# A helical minibinder against a restriction endonuclease

The target was a restriction endonuclease from Pseudomonadota, or possibly one domain of it.

Target sequence: KKYLDVCEHIYFDILVDRLATRLEHFNPNKFVTMYLVDAMDGFQFEDFLVEVFQTMGYDVKETKRTQDQGADLFVTRFGKDMVIQAKNYSGSVGNSAVQQVISAKTFYGCDEAMVVTNSYFTRSAKELAESALVRLIDRDELQKYLDDYNQKIIEDFQSNS

Starting binder: DPQLETAFAKFMRYMGLVSDILEDLVEELVEEYRPSNDPSEEEIKEFVEMLRRLKKRLLRIIARSMVAEVIEEFSDQ

The site ran along a target helix bearing hydrophobic Y11, F12, L15, L19 and L23, bordered by charged E8, R18 and R22. It continued over the target's F26, F31, T33 and Y35 to a helical stretch spanning D147 to Q158. The binder, 77 residues long, laid two helices against this surface.

All structures and binding outcomes described here were computational predictions, not measurements. Each step edited the binder, starting from the best design so far, and was compared with that design.

## 1. T6H, L25I and L58I

In the binder's first helix, T6 touched target L36, and L25 lay against target L15, R18 and L19. In the second, L58 met target F12, L15, V16 and L19. The edited design was superior by the score and became the best design so far.

H6 added a hydrogen bond to target T33 and packing against target Y35, while I25 also reached target R22. I58 lost target L19, but binder I61 gained target F12. Histidine's larger, polar ring may have helped, though no edit was tested alone.

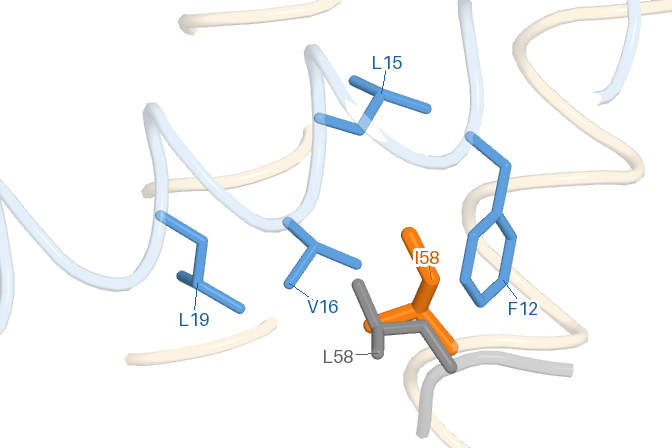
L58I beside target F12, L15, V16 and L19, with the old side chain gray, the new one orange and target residues blue. In every panel, a dashed line is a polar contact in that particular model; the text counts only contacts that most of the models share.

## 2. V18L, L54W and R57S

Binder V18 rested on target L19, L54 on target E8, Y11, F12 and L15, and R57 on target F12. By the score this variant was inferior, and it was set aside.

L18 shifted to target L23, which binder Y14 and L17 both lost. W54 added target H9 and a hydrogen bond to the backbone of target E8, whereas S57 made no lasting contact. Disturbed packing may have outweighed the tryptophan's gains.

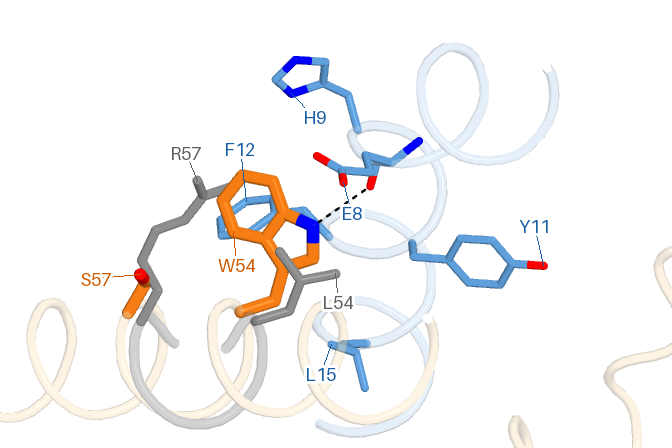
L54W and R57S with target E8, H9, Y11, F12 and L15.

## 3. L17K, R53F and L54A

Binder L17 sat among target L23, F26, F157 and Q158, R53 formed a salt bridge with target E8, and L54 covered the patch around target F12. The result was far inferior by the score and was dropped.

No reliable binding pose emerged. Plausibly, lysine suited its oily surroundings poorly, phenylalanine could not replace the charge pair, and alanine left a cavity.

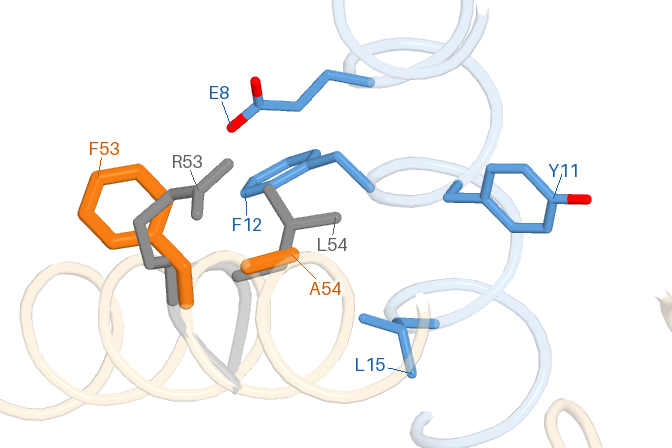
L54A and R53F, overlaid on the earlier pose, near target E8, Y11, F12 and L15.

## 4. L17W, L22I and F47V

Alongside binder L17, in its largely hydrophobic niche, this step changed L22, which touched target L15 and L19, and F47, which touched target L4 and Y11. The variant proved far inferior by the score and was discarded.

W17 met only target F26 and F31, I22 kept only target L19, and V47 fell out of steady contact. Binder Q3 and H6 also lost interactions, suggesting that the altered side-chain shapes had shifted the whole binder.

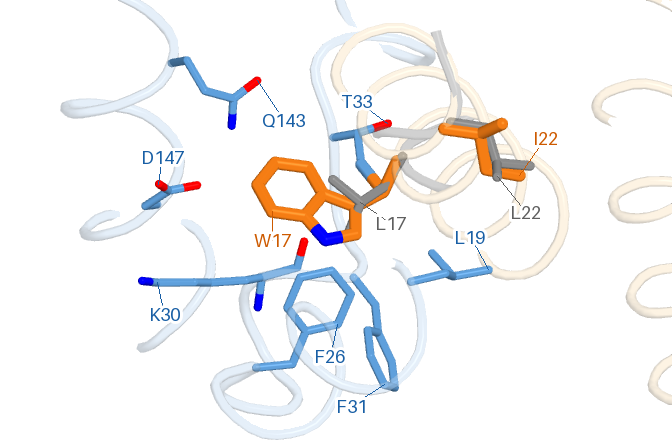
L17W and L22I near target L19, F26 and F31, with the old binder overlaid on the new pose.

## 5. I21V, E28P and E32K

Binder I21 nestled against target L19, R22 and L23. E28 formed salt bridges with target R18 and R22, and E32 with target R18. Far inferior by the score, the variant was not kept.

Its placement on the target was uncertain. Proline tends to break a helix, and lysine would face a like-charged arginine, so either could have mattered more than valine's missing carbon.

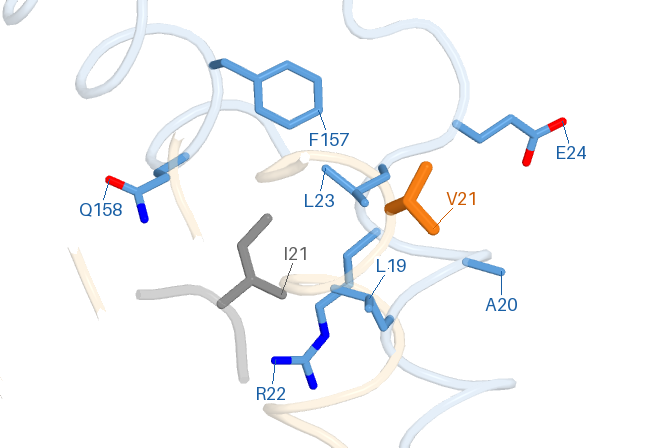
I21V, superimposed on the earlier pose, near target L19, R22, L23 and F157.

## 6. D24E, E32R and I58F

Binder D24 grazed target R22, E32 paired with target R18, and I58 fitted against target F12, L15 and V16. These edits gave a far inferior design by the score and were abandoned.

The complex could not be modelled with confidence. A positive residue at binder position 32 may again have repelled target R18, and the phenyl ring may have crowded its patch.

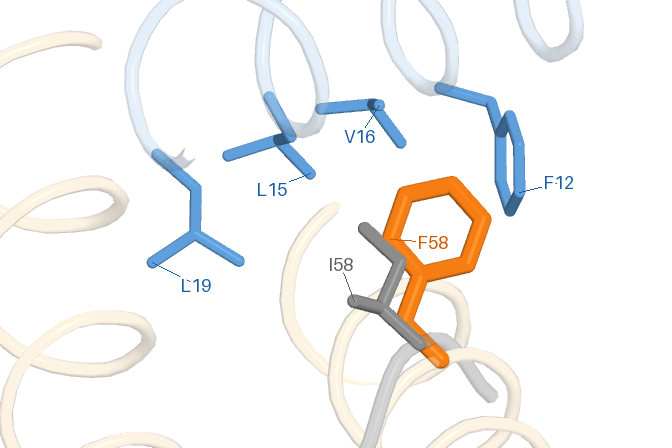
I58F, placed in the earlier pose, with target F12, L15, V16 and L19.

## 7. L22E, L54D and R57E

Between them, binder L22, L54 and R57 covered target Y11, F12, L15 and L19, with L54 also beside target E8. By the score, the replacement set was far inferior, leaving the best design so far unchanged.

No dependable interface was predicted. Burying carboxylates on a hydrophobic surface strips them of water at a cost, which repulsion from target E8 probably compounded.

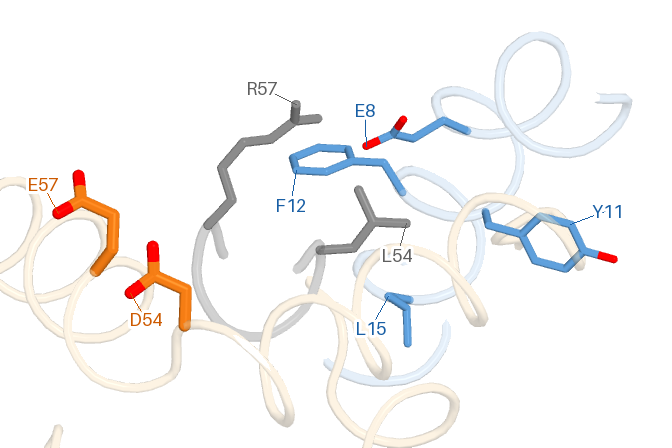
L54D and R57E, overlaid on the earlier pose, beside target E8, Y11, F12 and L15.

## 8. I21F, K55R and R57K

Binder I21 contacted target L19, R22 and L23, K55 brushed target L15, and R57 leaned on target F12. This variant was far inferior by the score and went no further.

The prediction found no convincing pose. Since both edits to basic residues preserved charge, crowding by phenylalanine was a reasonable but unproven explanation.

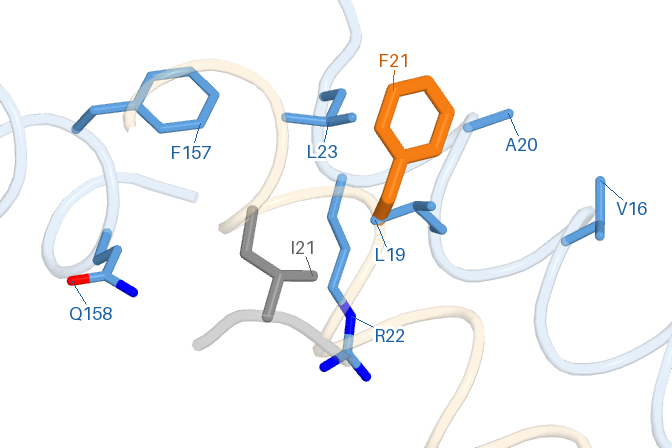
I21F, set into the earlier pose, among target L19, R22, L23 and F157.

## 9. L17P, E28Q and I58R

Binder L17 and I58 occupied the hydrophobic patches around target F26 and F12 respectively, while E28 bridged target R18 and R22. The combination came out far inferior by the score and was rejected.

New contacts could not be assigned reliably. Each edit had a plausible cost: proline within a helix, a neutral amide in place of a salt-bridging acid, and a charge against nonpolar side chains.

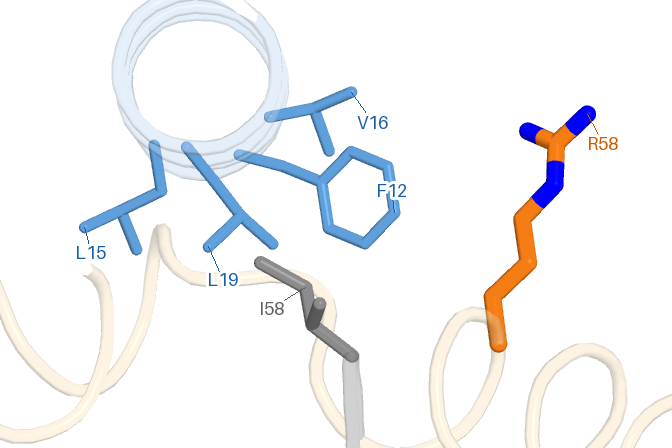
I58R, superimposed on the earlier pose, facing target F12, L15, V16 and L19.

## 10. Y14E, E28D and L29I

Binder Y14 lay on target L23 and F26, E28 reached target R18 and R22, and L29 touched target I14 and L15. The design was far inferior by the score, so none of its edits was retained.

It had no trustworthy pose. Exchanging an aromatic ring for a charge was the sharpest chemical change, although the shorter acid and the differently branched isoleucine might have contributed.

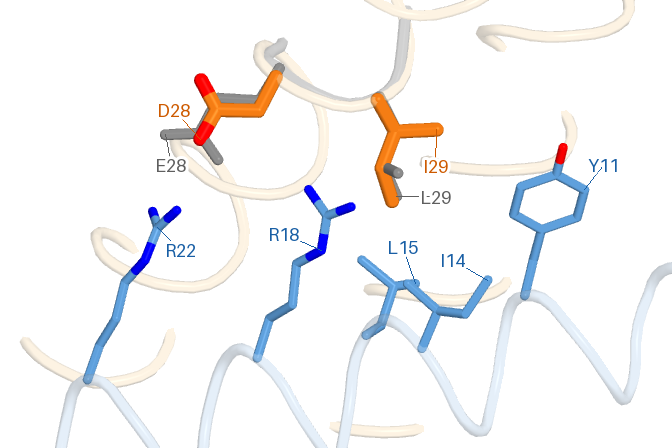
L29I and E28D, overlaid on the earlier pose, with target I14, L15, R18 and R22.

## 11. L17I, R57I and I58M

Binder L17 engaged target L23, F26, F157 and Q158, while R57 and I58 shared target F12. The variant was inferior by the score and was not carried forward.

I17 kept target F26 but traded the other partners for target F31 and I154. I57 only skimmed target F12, M58 preserved isoleucine's contacts, and binder E5 replaced P2 and Q3 against target Y35. Side-chain shape apparently mattered even among hydrophobic residues.

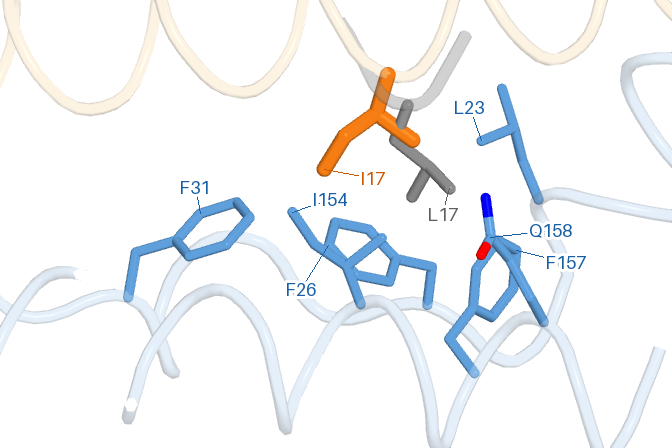
L17I with target L23, F26, F31, I154, F157 and Q158.

## 12. R13L, G16R and D20A

Binder R13 packed against target F31 and N150 and formed a salt bridge with target D147. G16 had no stable partner, and D20 scarcely reached target Q158. By the score this design was far superior, and it became the best design so far.

L13 kept the packing without the salt bridge, R16 hydrogen-bonded to target Q151, and A20 lightly touched target I154 and Q158. Binder I21 gained target F157, and D24 gained a salt bridge to target R22 and a hydrogen bond to target Q158, although Y14, L17 and I25 lost some packing. Replacing glycine and aspartate with better helix formers may have steadied the first helix, but the credit belonged to the set.

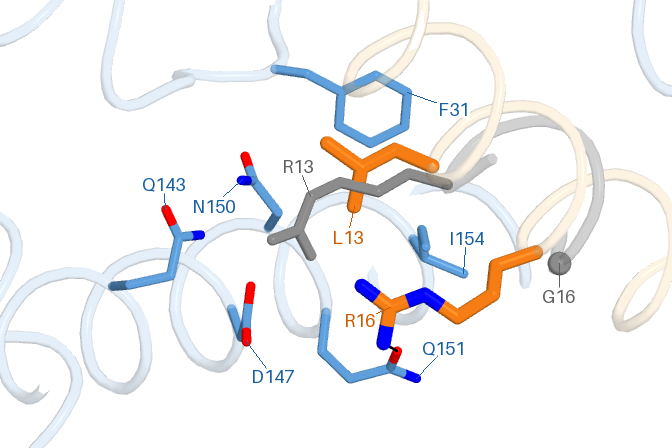
R13L and G16R near target F31, D147, N150, Q151 and I154.

## 13. Y14F, I44T and V67Q

Binder Y14 now touched target F26, while I44 and V67 had no persistent target contact. The outcome was about level by the score, and the edits were not adopted.

F14 met target L23 as well as F26, and T44 and Q67 stayed off the interface. The tyrosine hydroxyl appeared dispensable.

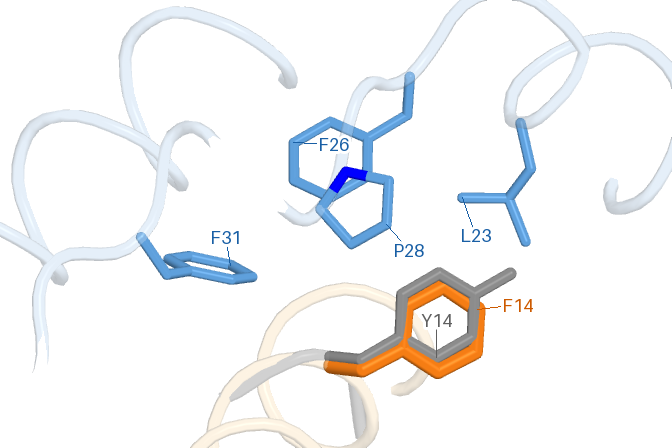
Y14F beside target L23, F26, P28 and F31.

## 14. L13P, F47H and L54K

Binder L13 rested against target F31 and N150, F47 against target Y11, and L54 against target Y11, F12 and L15. The edited binder was far inferior by the score and was dropped.

P13 and H47 kept the same partners. K54 formed a salt bridge with target E8 but lost target Y11, and binder D24 lost its bridge to target R22. The new charge pair probably could not repay a strained helix and a more polar covering of the aromatic patch.

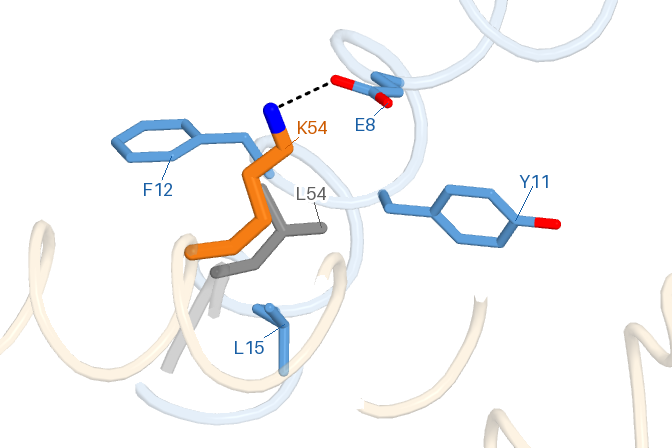
L54K with target E8, Y11, F12 and L15.

## 15. Y14F, R64E and E72A

Of binder Y14, R64 and E72, only the tyrosine had a steady partner, target F26. The variant was comparable by the score, so the best design so far stood.

F14 again reached target L23 and F26. E64 and A72 did not engage the target, which likely explained why these changes of charge mattered little.

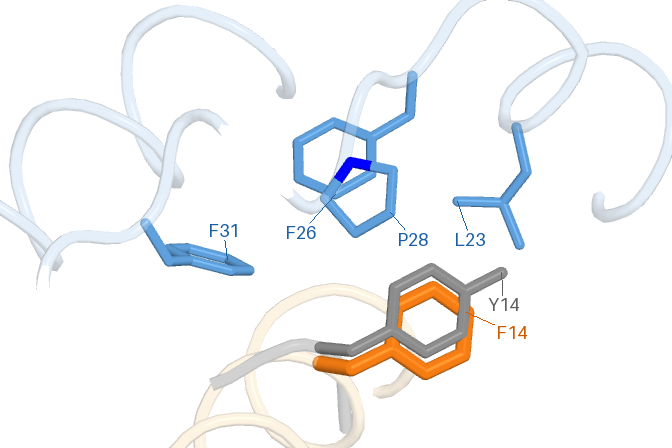
Y14F among target L23, F26, P28 and F31.

## 16. R16L, K55L and I58V

Binder R16 hydrogen-bonded to target Q151, K55 grazed target L15, and I58 covered target F12, L15 and V16. By the score the result was essentially unchanged, and it was not kept.

L16 and L55 made only glancing contact with target I154 and L15 respectively, and V58 retained just target F12. The lost contacts did not explain the outcome, but suggested that arginine's hydrogen bond was not essential to the gain in step 12.

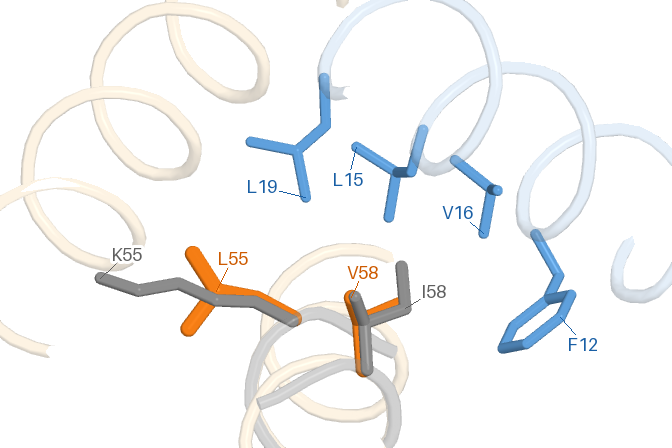
I58V and K55L near target F12, L15, V16 and L19.

## 17. P2A, Y14V and E28D

Binder P2 touched target Y35, Y14 touched target F26, and E28 paired with target R18 and R22. Neither clearly superior nor inferior by the score, this variant was left behind.

A2 and D28 kept only faint contact with target Y35 and R18 respectively. V14 moved to target F31, and binder R16 exchanged target Q151 for I154. Tolerance of E28D here pointed toward Y14E or L29I as the trouble in step 10, although the background had since changed.

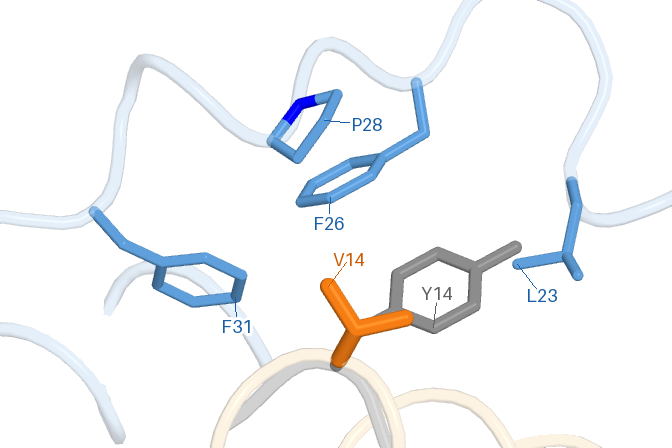
Y14V with target L23, F26, P28 and F31.

## 18. A9D, K10M and V70I

Binder A9 just reached target T33, K10 hydrogen-bonded to target N29, and V70 had no regular partner. The new design was superior by the score, and its edits were kept.

D9 packed against target T33, and M10 against target F31 and T33. I70 remained uninvolved, while binder D24 lost some packing on target Q158. Methionine's flexible, nonpolar chain may have suited the target loop better than lysine, though its effect was not isolated.

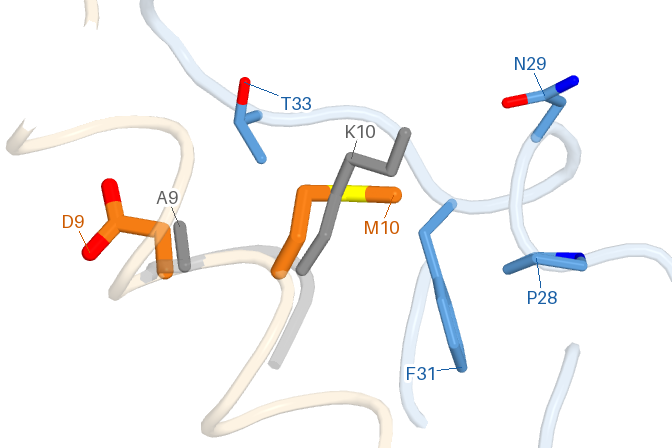
K10M and A9D beside target P28, N29, F31 and T33.

## The resulting design and what the target favored

The best design overall combined the edits of steps 1, 12 and 18. It was far superior to the start by the score, and its interface was predicted with confidence.

Final binder: DPQLEHAFDMFMLYMRLVSAILEDIVEELVEEYRPSNDPSEEEIKEFVEMLRRLKKRILRIIARSMVAEIIEEFSDQ

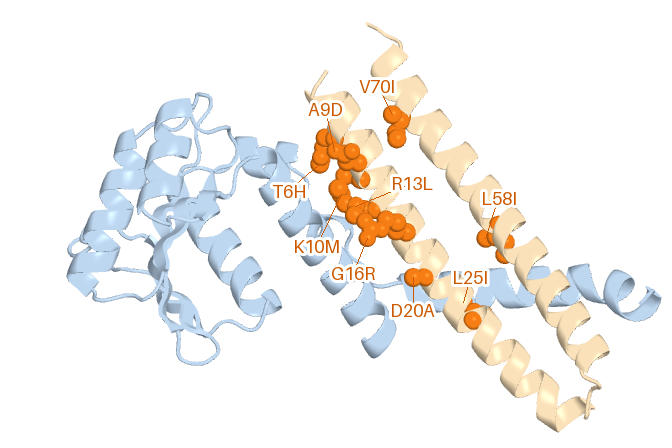
The final complex, with the target pale blue, the binder pale orange and side chains that differ from the start as orange spheres.

The predictions favored a continuous hydrophobic face. Binder L17, I21, L22, I25 and L29 supplied medium-sized aliphatic chains along the target surface from Y11 to F26, while binder F47, L54 and I58 covered target Y11 and F12. Near target F31 and T33, the preferred binder carried a hydrogen-bonding H6, an adjacent D9, and nonpolar M10 and L13, with small A20 farther along the helix.

At the rim, the favored design matched charges, setting binder D24, E28 and E32 against target R18 and R22, and binder R53 against target E8. The binder tolerated a shorter acid at position 28, phenylalanine or valine at 14, leucine at 16 and valine at 58.

The predictions disfavored designs with proline inside the first helix, charges at binder positions 14, 17, 22, 54 or 58, a positive residue at 32, bulky aromatics at 17, 21, 54 or 58, or much smaller residues at 47 or 54. Because the edits always came in groups, each of these preferences remained an inference.